# Mutating a minibinder against beta-lactamase

The target is beta-lactamase from Haemophilus.

Target sequence: MKLTKTLLTSALLGASILSFHSTVAARDLQVELGMAAYQAGDYAEAAKSLKDSAIMGDPEAQFMLGRMFYEGQFFKQDYVEAVKWYRKSAEQGNNWGLIFLAGMYEKGEGVEKDFAEAIKLYSKAAKQGDKIAQFYLGGMYHNIGNKVKAKELFKKSCKQGSEEACEALKSYNKK

Starting binder: DIMREFGREYLDVLRQIRDAIENGSDISPEEFENLLYQAAALRRILRQDPDHELGRIYFDRIFRN

Structure prediction before any mutation:
């Protein structure tokens, strides 16, 4: 018996399988193959699969391609190129694109160091509910002495399951 | 290392899904549904790992140094 695209698109499965099915449309399968190759350590295959999708505008592929330039995986390490791809991803609201671009500004890698820009980018990801962004933003406010905002952000991140944010919140509550 | 092995499994499952779609494989509908289930489960596992590592590194930088 042969499978058809109709069986793939019409198969009624559990919530996690339906979630996978909705994200693995024909274009998305190439992105998922590239991400799987990356996670398997096959960076040549990852670069091949992700590069076309990134050029076509897929924000996850753009983020992953930027990460490969940042780490020097298959490509020669290049922070300027990483920033370029992270920015494309972040401009589309991708959480990891926002977080990693913010980290580049925080550290001055591929761009001139800029804490205000980093806070702006972390804030966008935090408003989208990302617990890592909430924790990082809380840390930045902690460092500049704004304990009220720091505690608020650590509380939000802790409620989302960040063990590190919960630990930070405990430190604040004991005083 | 263990995450790399999950990555290899995910890649293999996705290749089987692609081959089934493109080549009209003779796998049963039940076998195809199992591939989709495995892909979803592996995808979820593989997307969780960076959050914990990044959070711990940042916490240590802020509160231990």
């Amino acid at each position: 018996m042969k499978l058809t695209k109709t069986l793939l698109t019409s198969a009624l499965l559990g919530a996690s399988i339906l979630s996978f099915h909705s994200t693995v449309a024909a274009r998305d399968l190439q992105v998922e193959l590239g991400m799987a190759a990356y996670q398997a350590g096959d960076y040549a295959e990852a670069a091949k699969s992700l590069k076309d999708s990134a050029i076509m505008g897929d924000p996850e592929a753009q983020f992953m391609l930027g990460r490969m330039f940042y780490e020097g995986q298959f490509f020669k390490q290049d922070y300027v190129e990483a920033v370029k791809w992270y920015r494309k991803s972040a401009e589309q609201g991708n959480n990891w694109g926002l977080i990693f671009l913010a980290g580049m500004y925080e550290k001055g890698e591929g761009v001139e160091k800029d804490f205000a820009e980093a806070i702006k980018l972390y804030s966008k990801a935090a408003k989208q509910g990302d617990k890592i962004a909430q924790f990082y933003l809380g840390g930045m406010y902690h460092n500049i002495g704004n304990k009220v905002k720091a505690k608020e952000l650590f509380k939000k991140s802790c409620k989302q399951g960040s063990e590190e944010a919960c630990e930070a919140l405990k430190s604040y509550n004991k005083k | 290392d263990i995450m790399r092995e999950f990555g290899r499994e995910y890649l293999d499952v996705l290749r089987q899904i692609r081959d089934a779609i493109e080549n009209g494989s003779d796998i049963s509908p039940e076998e195809f549904e199992n591939l989709l289930y495995q892909a979803a489960a592996l995808r979820r596992i593989l997307r969780q790992d960076p959050d914990h590592e990044l959070g711990r590194i940042y916490f240590d930088r802020i509160f231990r140094n």

All structures are computed, and each effect comes from comparing predicted interfaces, not from measurement.

## 1. What does Gly7Ala/Pro50Met/Leu54Val/Tyr58Phe do to the starting design?

The variant is expected to enhance affinity and becomes the incumbent, the design that further mutations build on. In the binder's first helix, Ala7 rests on target Gln39 and Ala40, which glycine only grazes. In the second, Met50 meets target Gln39 instead of Trp96, while Val54 adds packing against target Trp96 and Tyr136. Binder Phe58 gives up a hydrogen bond but stays against target Phe135, Tyr136 and Gly139. Better nonpolar packing is a plausible cause, though no single mutation can take the credit.

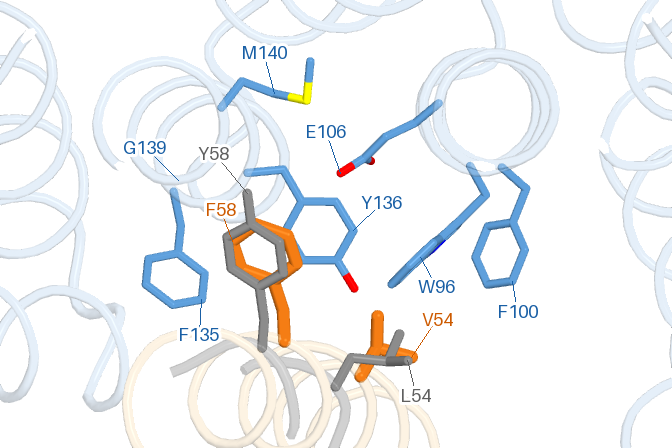
Tyr58Phe and Leu54Val, with old side chains gray, new ones orange, and target residues including Trp96, Phe100, Phe135 and Tyr136 blue. Throughout, dashed lines are the polar contacts of just the one model drawn; only those that persist from model to model count as bonds in the text.

## 2. How does Ala7Tyr compare with the incumbent?

It is predicted to diminish binding, so Ala7 stays. Tyrosine touches the same target residues, Gln39 and Ala40, but the binder shifts, and its Leu46 loses a backbone hydrogen bond to target Gln39. The ring may be too bulky where the helix lies close to the target.

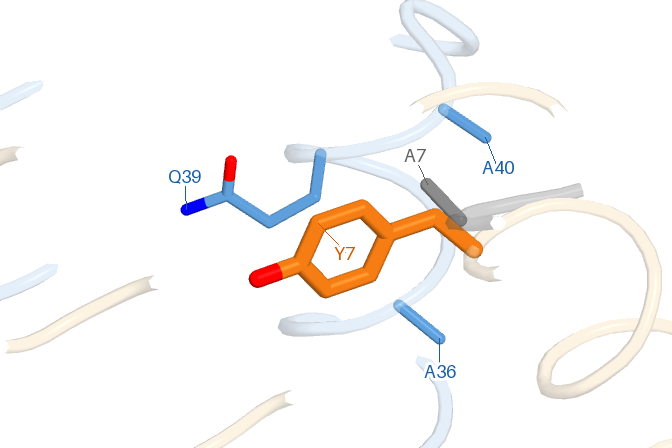
Ala7Tyr beside target Ala36, Gln39 and Ala40.

## 3. What follows from Ala20Tyr/Glu33Thr?

The predicted effect is neutral, and the incumbent stands. Binder Ala20 has no lasting contact, and tyrosine there only brushes target Lys5 and Thr9. Binder position 33 trades faint contact with target Ser10 and Ile17 for faint contact with Ser16. Both sites seem too peripheral to matter much.

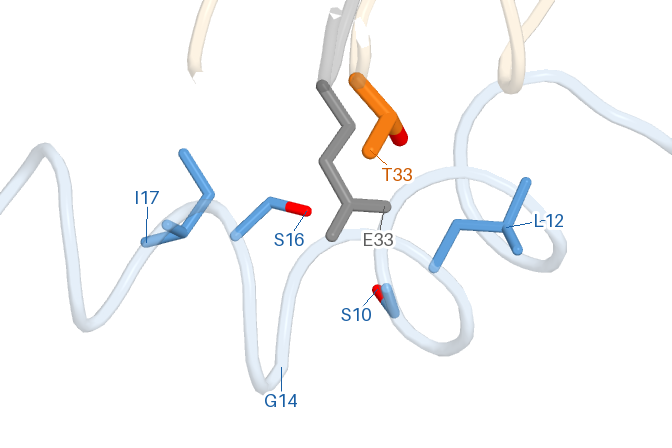
Glu33Thr near target Ser10, Ser16 and Ile17.

## 4. How does Arg18Val/Ala40Ile/Arg44Met/Asp51Leu fare?

This variant is predicted to be severely damaging and is dropped. Binder Arg18 spans target Leu29 and Leu33, whereas the shorter valine reaches only Leu29. The other new side chains add little: Ile40 skims target Phe20, Met44 finds no regular partner, and Leu51 meets target Trp96 as aspartate does. The binder also moves. Trading three charges for largely unused hydrophobic surface may be costly, but the individual effects cannot be separated.

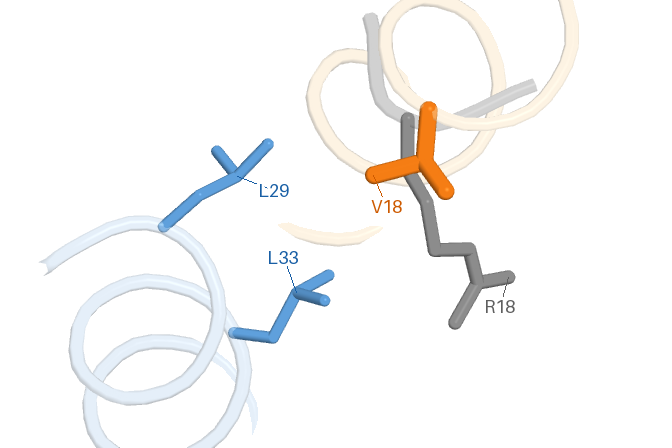
Arg18Val with target Leu29 and Leu33.

## 5. What is the effect of Arg8Met/Leu14Arg/Arg56Pro/Phe63Leu?

The predicted effect is strongly negative, leaving the incumbent in place. Binder Arg14 puts a charge against target Leu29 and Leu33, and Pro56 forfeits a salt bridge to target Glu167. Binder Leu63 keeps target Ala168 but loses Ser171, while position 8 remains marginal. Proline lacks the backbone hydrogen a helix needs, so it is one suspect; the charge among leucines is another.

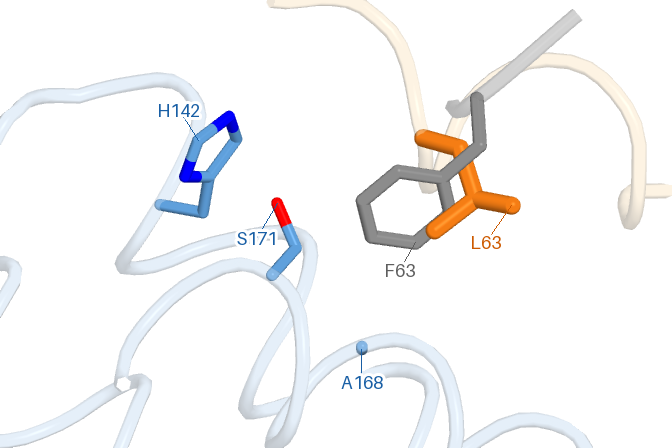
Phe63Leu near target His142, Ala168 and Ser171.

## 6. What happens with Leu46Ala?

The mutation is predicted to be tolerated, without benefit, and is not kept. Binder position 46 hydrogen-bonds to target Gln39 through its backbone, which alanine can do equally well. Although the binder repositions, the result suggests that the leucine side chain contributes little.

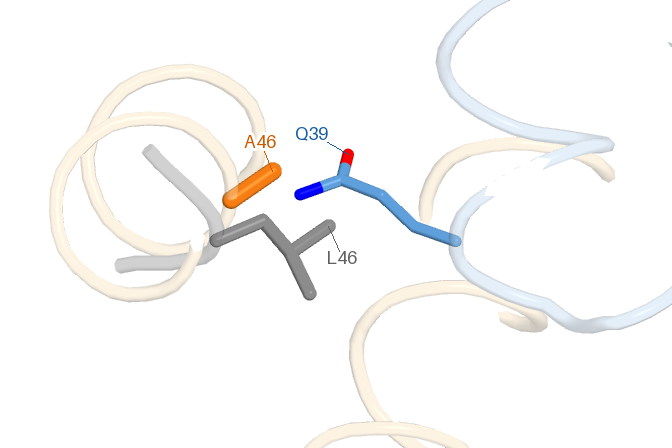
Leu46Ala beside target Gln39.

## 7. Does Leu36Thr/Phe59Met alter predicted binding?

Affinity is expected to stay about level, and neither mutation carries forward. Binder position 36 switches from target His21 to Phe20. At binder position 59, methionine retains target Glu164 and Glu167 but loses the ring's contacts with Phe135 and Ala168. Either these are dispensable or new packing elsewhere compensates.

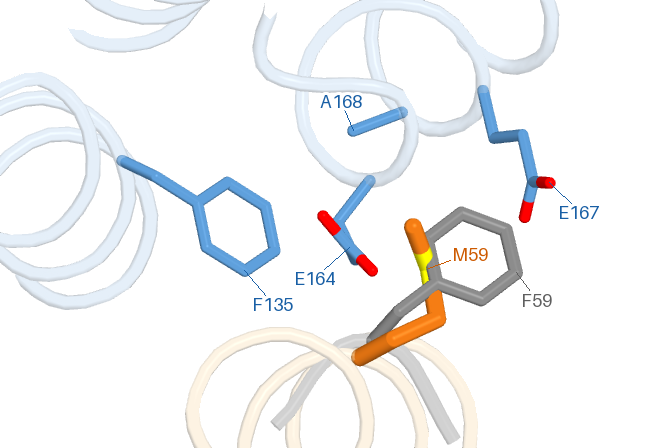
Phe59Met among target Phe135, Glu164, Glu167 and Ala168.

## 8. Where does Ala7Trp/Tyr10His/Leu46Ser/Asp51Phe lead?

It is expected to reduce affinity sharply and is discarded. Binder His10 still touches target Ala36 but lacks tyrosine's hydrogen bond to Glu32, and binder Ser46 loses the backbone bond to target Gln39. The binder's new Trp7 and Phe51 add bulk without finding new partners. Crowding at position 7 would fit the Ala7Tyr result, though the missing hydrogen bonds could matter as much.

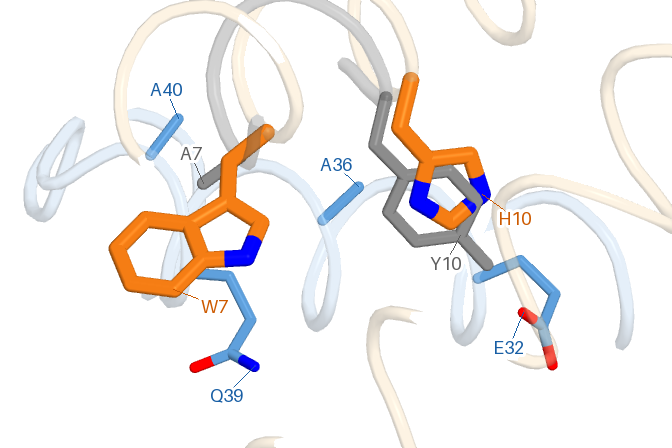
Ala7Trp and Tyr10His facing target Glu32, Ala36, Gln39 and Ala40.

## 9. What does Leu36His do?

Predicted binding is essentially unchanged, so Leu36 remains. Like threonine before it, histidine lies against target Phe20 instead of His21 as the binder shifts. This second-helix site appears to accept quite different shapes and polarities.

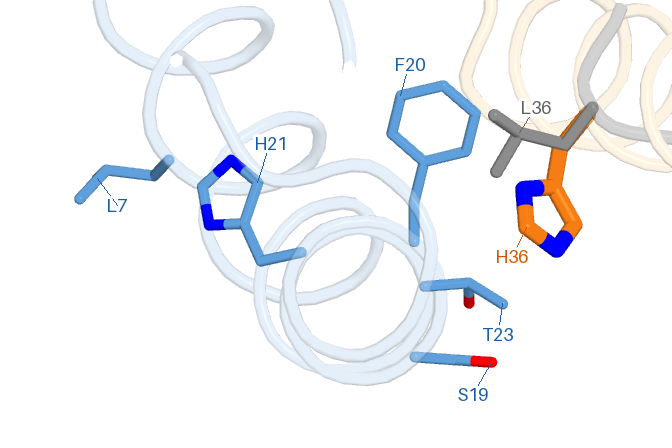
Leu36His near target Ser19, Phe20 and His21.

## 10. How does the design respond to Ile57Ser?

The mutation is predicted to boost binding, and this variant becomes the incumbent. Neither isoleucine nor serine holds a steady target contact in this comparison. The only gain is distant, a hydrogen bond from binder Arg8 to the backbone of target Ala40, so local contacts do not explain the result.

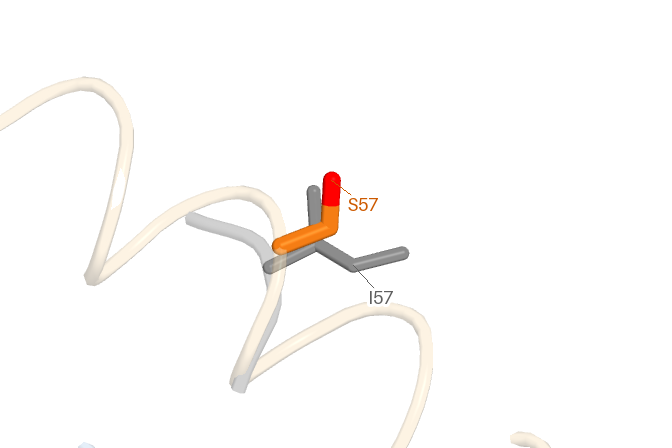
Ile57Ser, with no target residue near enough to draw.

## 11. What comes of Ile2Glu/Leu46Phe?

The predicted effect is positive, and both mutations enter the incumbent. Binder Leu46 touches only target Gln39, whereas phenylalanine spreads across Met35, Ala36 and Gln39. The binder resettles, forming salt bridges from its Arg15 to target Asp42 and Glu45, and from its Arg18 to target Glu45. Binder position 2 has no stable contact either way, making the ring the likelier contributor, although this pair cannot prove it.

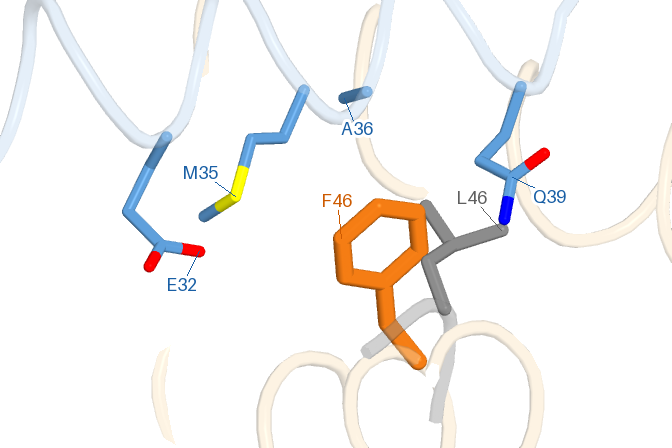
Leu46Phe with target Glu32, Met35, Ala36 and Gln39, the old binder overlaid on the new pose.

## 12. What is expected of Phe46Val?

Valine is expected to reduce affinity, so Phe46 is retained. The smaller side chain keeps target Gln39 but no longer reaches Met35 or Ala36, and the salt bridges of binder Arg15 disappear. This supports the idea that a broad ring covers the patch usefully and helps position the first helix.

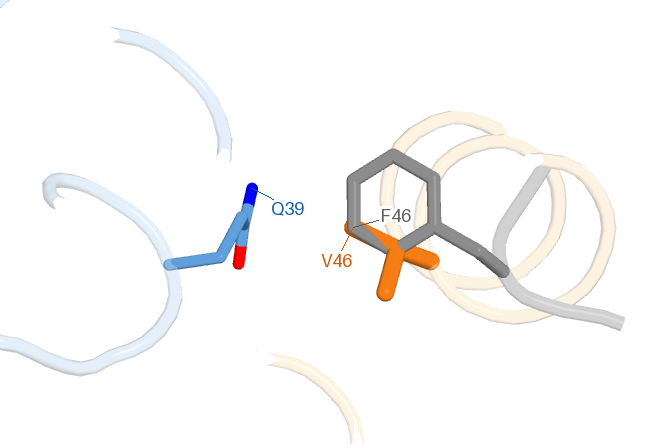
Phe46Val beside target Gln39, the old binder overlaid on the new pose.

## 13. How does Arg8Lys/Asn65Gln compare?

The pair is predicted to be tolerated, but does not displace the incumbent. Binder Lys8 stays against target Ala40 without arginine's hydrogen bond. At the binder's tail, Gln65 exchanges a backbone bond to target Lys107 for packing there and a hydrogen bond to target Glu109. These changes may cancel, or each may be minor.

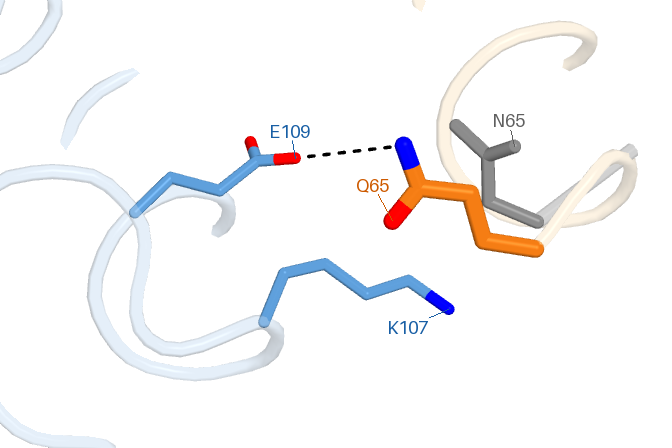
Asn65Gln with target Lys107 and Glu109.

## 14. What results from Gly55Pro/Phe58Tyr?

The variant is predicted to diminish binding greatly and is rejected. In the incumbent, binder Phe58 nestles among target Ile99, Phe100, Tyr122, Ile132 and Tyr136. Tyrosine instead meets only target Phe135 and Tyr136, and binder Met50, Asp51 and Val54 all leave target Trp96. The hydroxyl may suit this largely nonpolar pocket poorly, or binder Pro55, which hardly reaches the target, may distort the second helix.

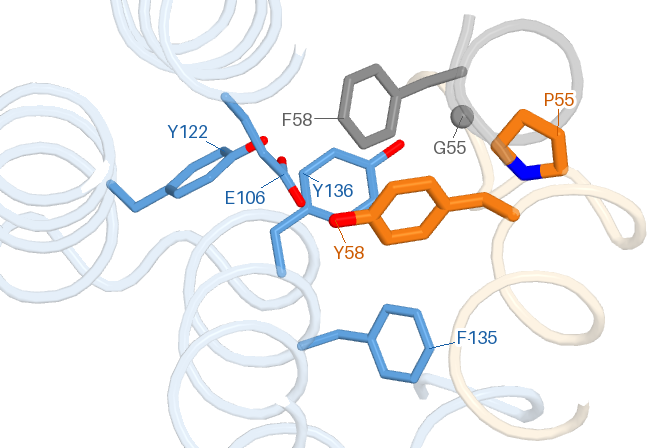
Phe58Tyr and Gly55Pro near target Tyr122, Phe135 and Tyr136, the old binder overlaid on the new pose.

## 15. What is the net effect of Arg8Ala/Leu11Tyr/Ala20Gln/Ile62Thr?

The predicted effect is neutral, and the incumbent holds. Binder Tyr11 keeps leucine's contacts with target Ala36 and Ala37, adds Leu33 and hydrogen-bonds to Glu45. However, binder Arg15 and Arg18 lose their salt bridges, Ala8 lacks the bond to target Ala40, and Thr62 no longer leans on target Lys107. Binder Gln20 has no regular partner. Gains and losses plausibly balance.

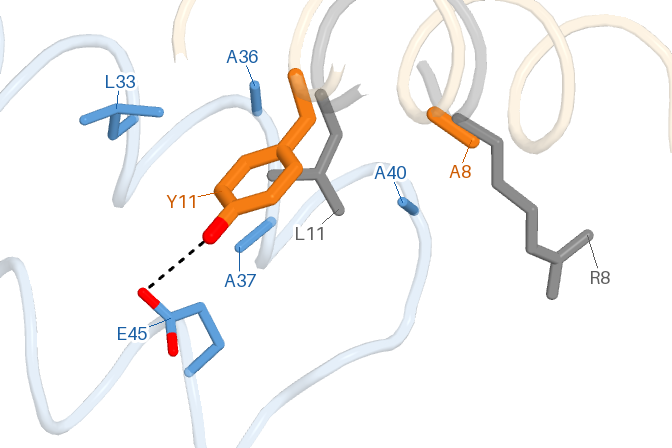
Leu11Tyr and Arg8Ala facing target Leu33, Ala36, Ala37, Ala40 and Glu45.

## 16. What does Arg8Lys do alone?

It is expected to leave affinity much the same, and Arg8 stays. Lysine again preserves packing against target Ala40 while losing the hydrogen bond to its backbone. With no second mutation to compensate, that bond appears to be worth little.

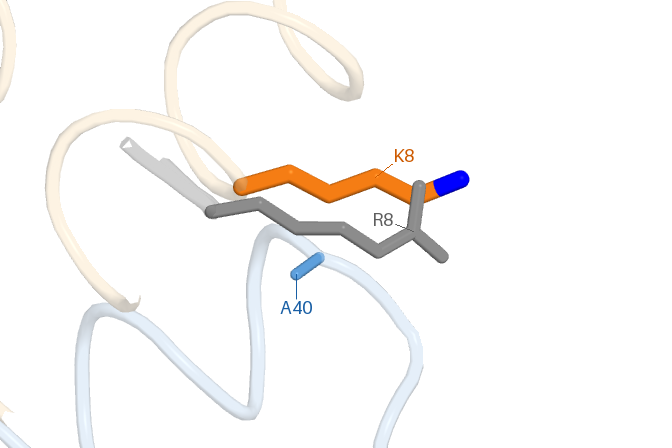
Arg8Lys beside target Ala40.

## 17. How does His52Ile fare?

The mutation is predicted to be advantageous and joins the incumbent. Neither side chain touches the target consistently, and no contacts change elsewhere, so the interface offers no explanation. An effect on the binder's own second helix is possible, but speculative.

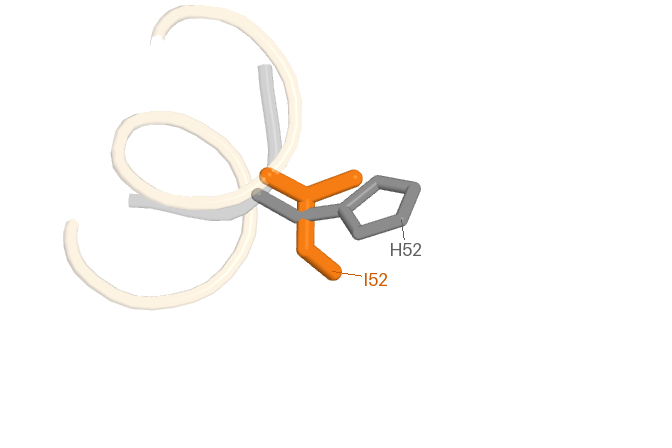
His52Ile, with no target residue close enough to show.

## 18. What follows from Phe46Tyr?

The predicted effect is strongly negative, and phenylalanine stays. Tyrosine still covers target Met35, Ala36 and Gln39, and even adds a hydrogen bond to the Met35 backbone. Meanwhile binder Met50 loses target Gln39, and binder Ile62 loses its backbone bond to target Lys107. Pulling the hydroxyl out of water may cost more than its new bond repays, though the contacts do not fully explain so large a drop.

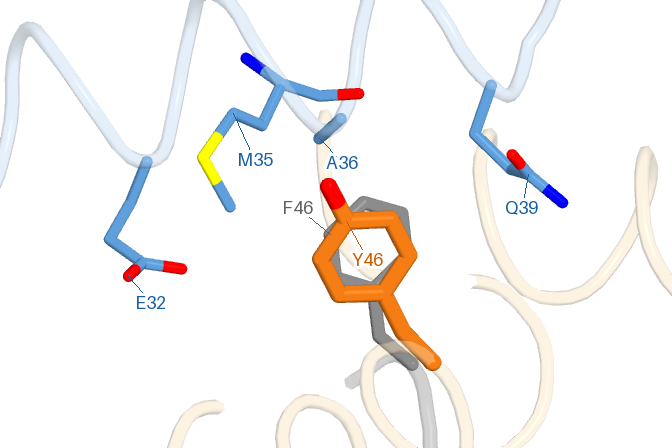
Phe46Tyr with target Glu32, Met35, Ala36 and Gln39.

## 19. What does Asn65Gln do alone?

It is predicted to make no appreciable difference to binding and is not adopted. In this incumbent, binder Asn65 has no stable partner, and glutamine merely grazes target Tyr70, Lys107 and Glu109. The tail is probably too loosely engaged for the extra length to count.

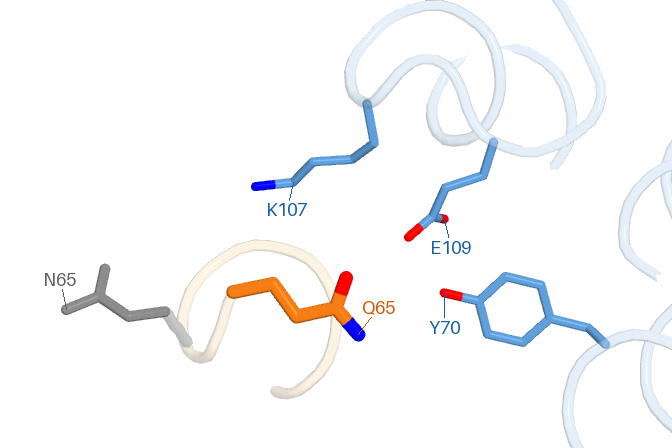
Asn65Gln near target Tyr70, Lys107 and Glu109.

## The resulting design and what the target wants

The best design is variant 17, which carries Ile2Glu/Gly7Ala/Leu46Phe/Pro50Met/His52Ile/Leu54Val/Ile57Ser/Tyr58Phe. It is predicted to bind far better than the starting design, and its interface is modelled with confidence.

Final binder: DEMREFAREYLDVLRQIRDAIENGSDISPEEFENLLYQAAALRRIFRQDMDIEVGRSFFDRIFRN

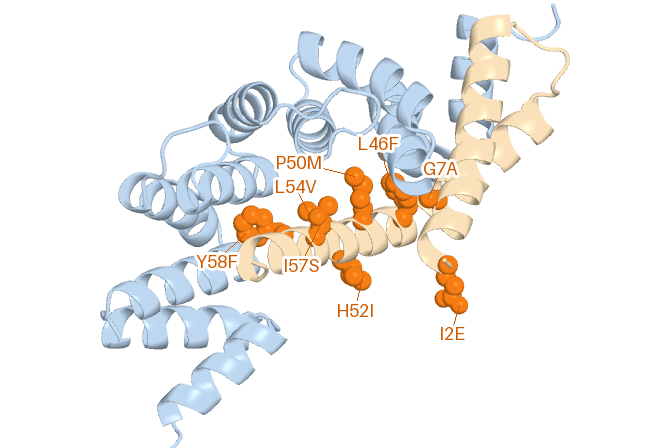
The final complex, with the target pale blue, the binder pale orange, and side chains that differ from the start as orange spheres.

Along the binder's first helix, the predictions favor a small residue, alanine, at position 7 against target Gln39 and Ala40. Binder Tyr10 hydrogen-bonds to target Glu32, Leu14 covers target Leu29 and Leu33, and Arg15 and Arg18 pair with the target's acidic Asp42 and Glu45 patch. Support for these four comes from contacts and combined mutations, so it is less direct.

On the second helix, the clearest predicted preference is phenylalanine at position 46, lying across target Met35, Ala36 and Gln39. Nearby, binder Arg43 and Arg47 form salt bridges with target Glu32. The favored design also sets nonpolar Met50 and Val54 against target Trp96, and Phe58 in the pocket around target Ile99, Phe100 and Tyr136. Binder Ile52 and Ser57 each improve predicted binding for unclear reasons, although Ser57 hydrogen-bonds to target Arg67 in the final model.

Binder positions 8, 20, 33, 36 and 65 appear permissive. The predictions argue against a large ring at position 7 and against replacing Phe46 with valine or tyrosine. With less certainty, they disfavor proline at 55 or 56, a charge at 14 and a hydroxyl on the ring at 58. Overall, they favor closely fitted nonpolar side chains flanked by complementary charges, and an extra hydrogen bond alone is no assurance of a gain.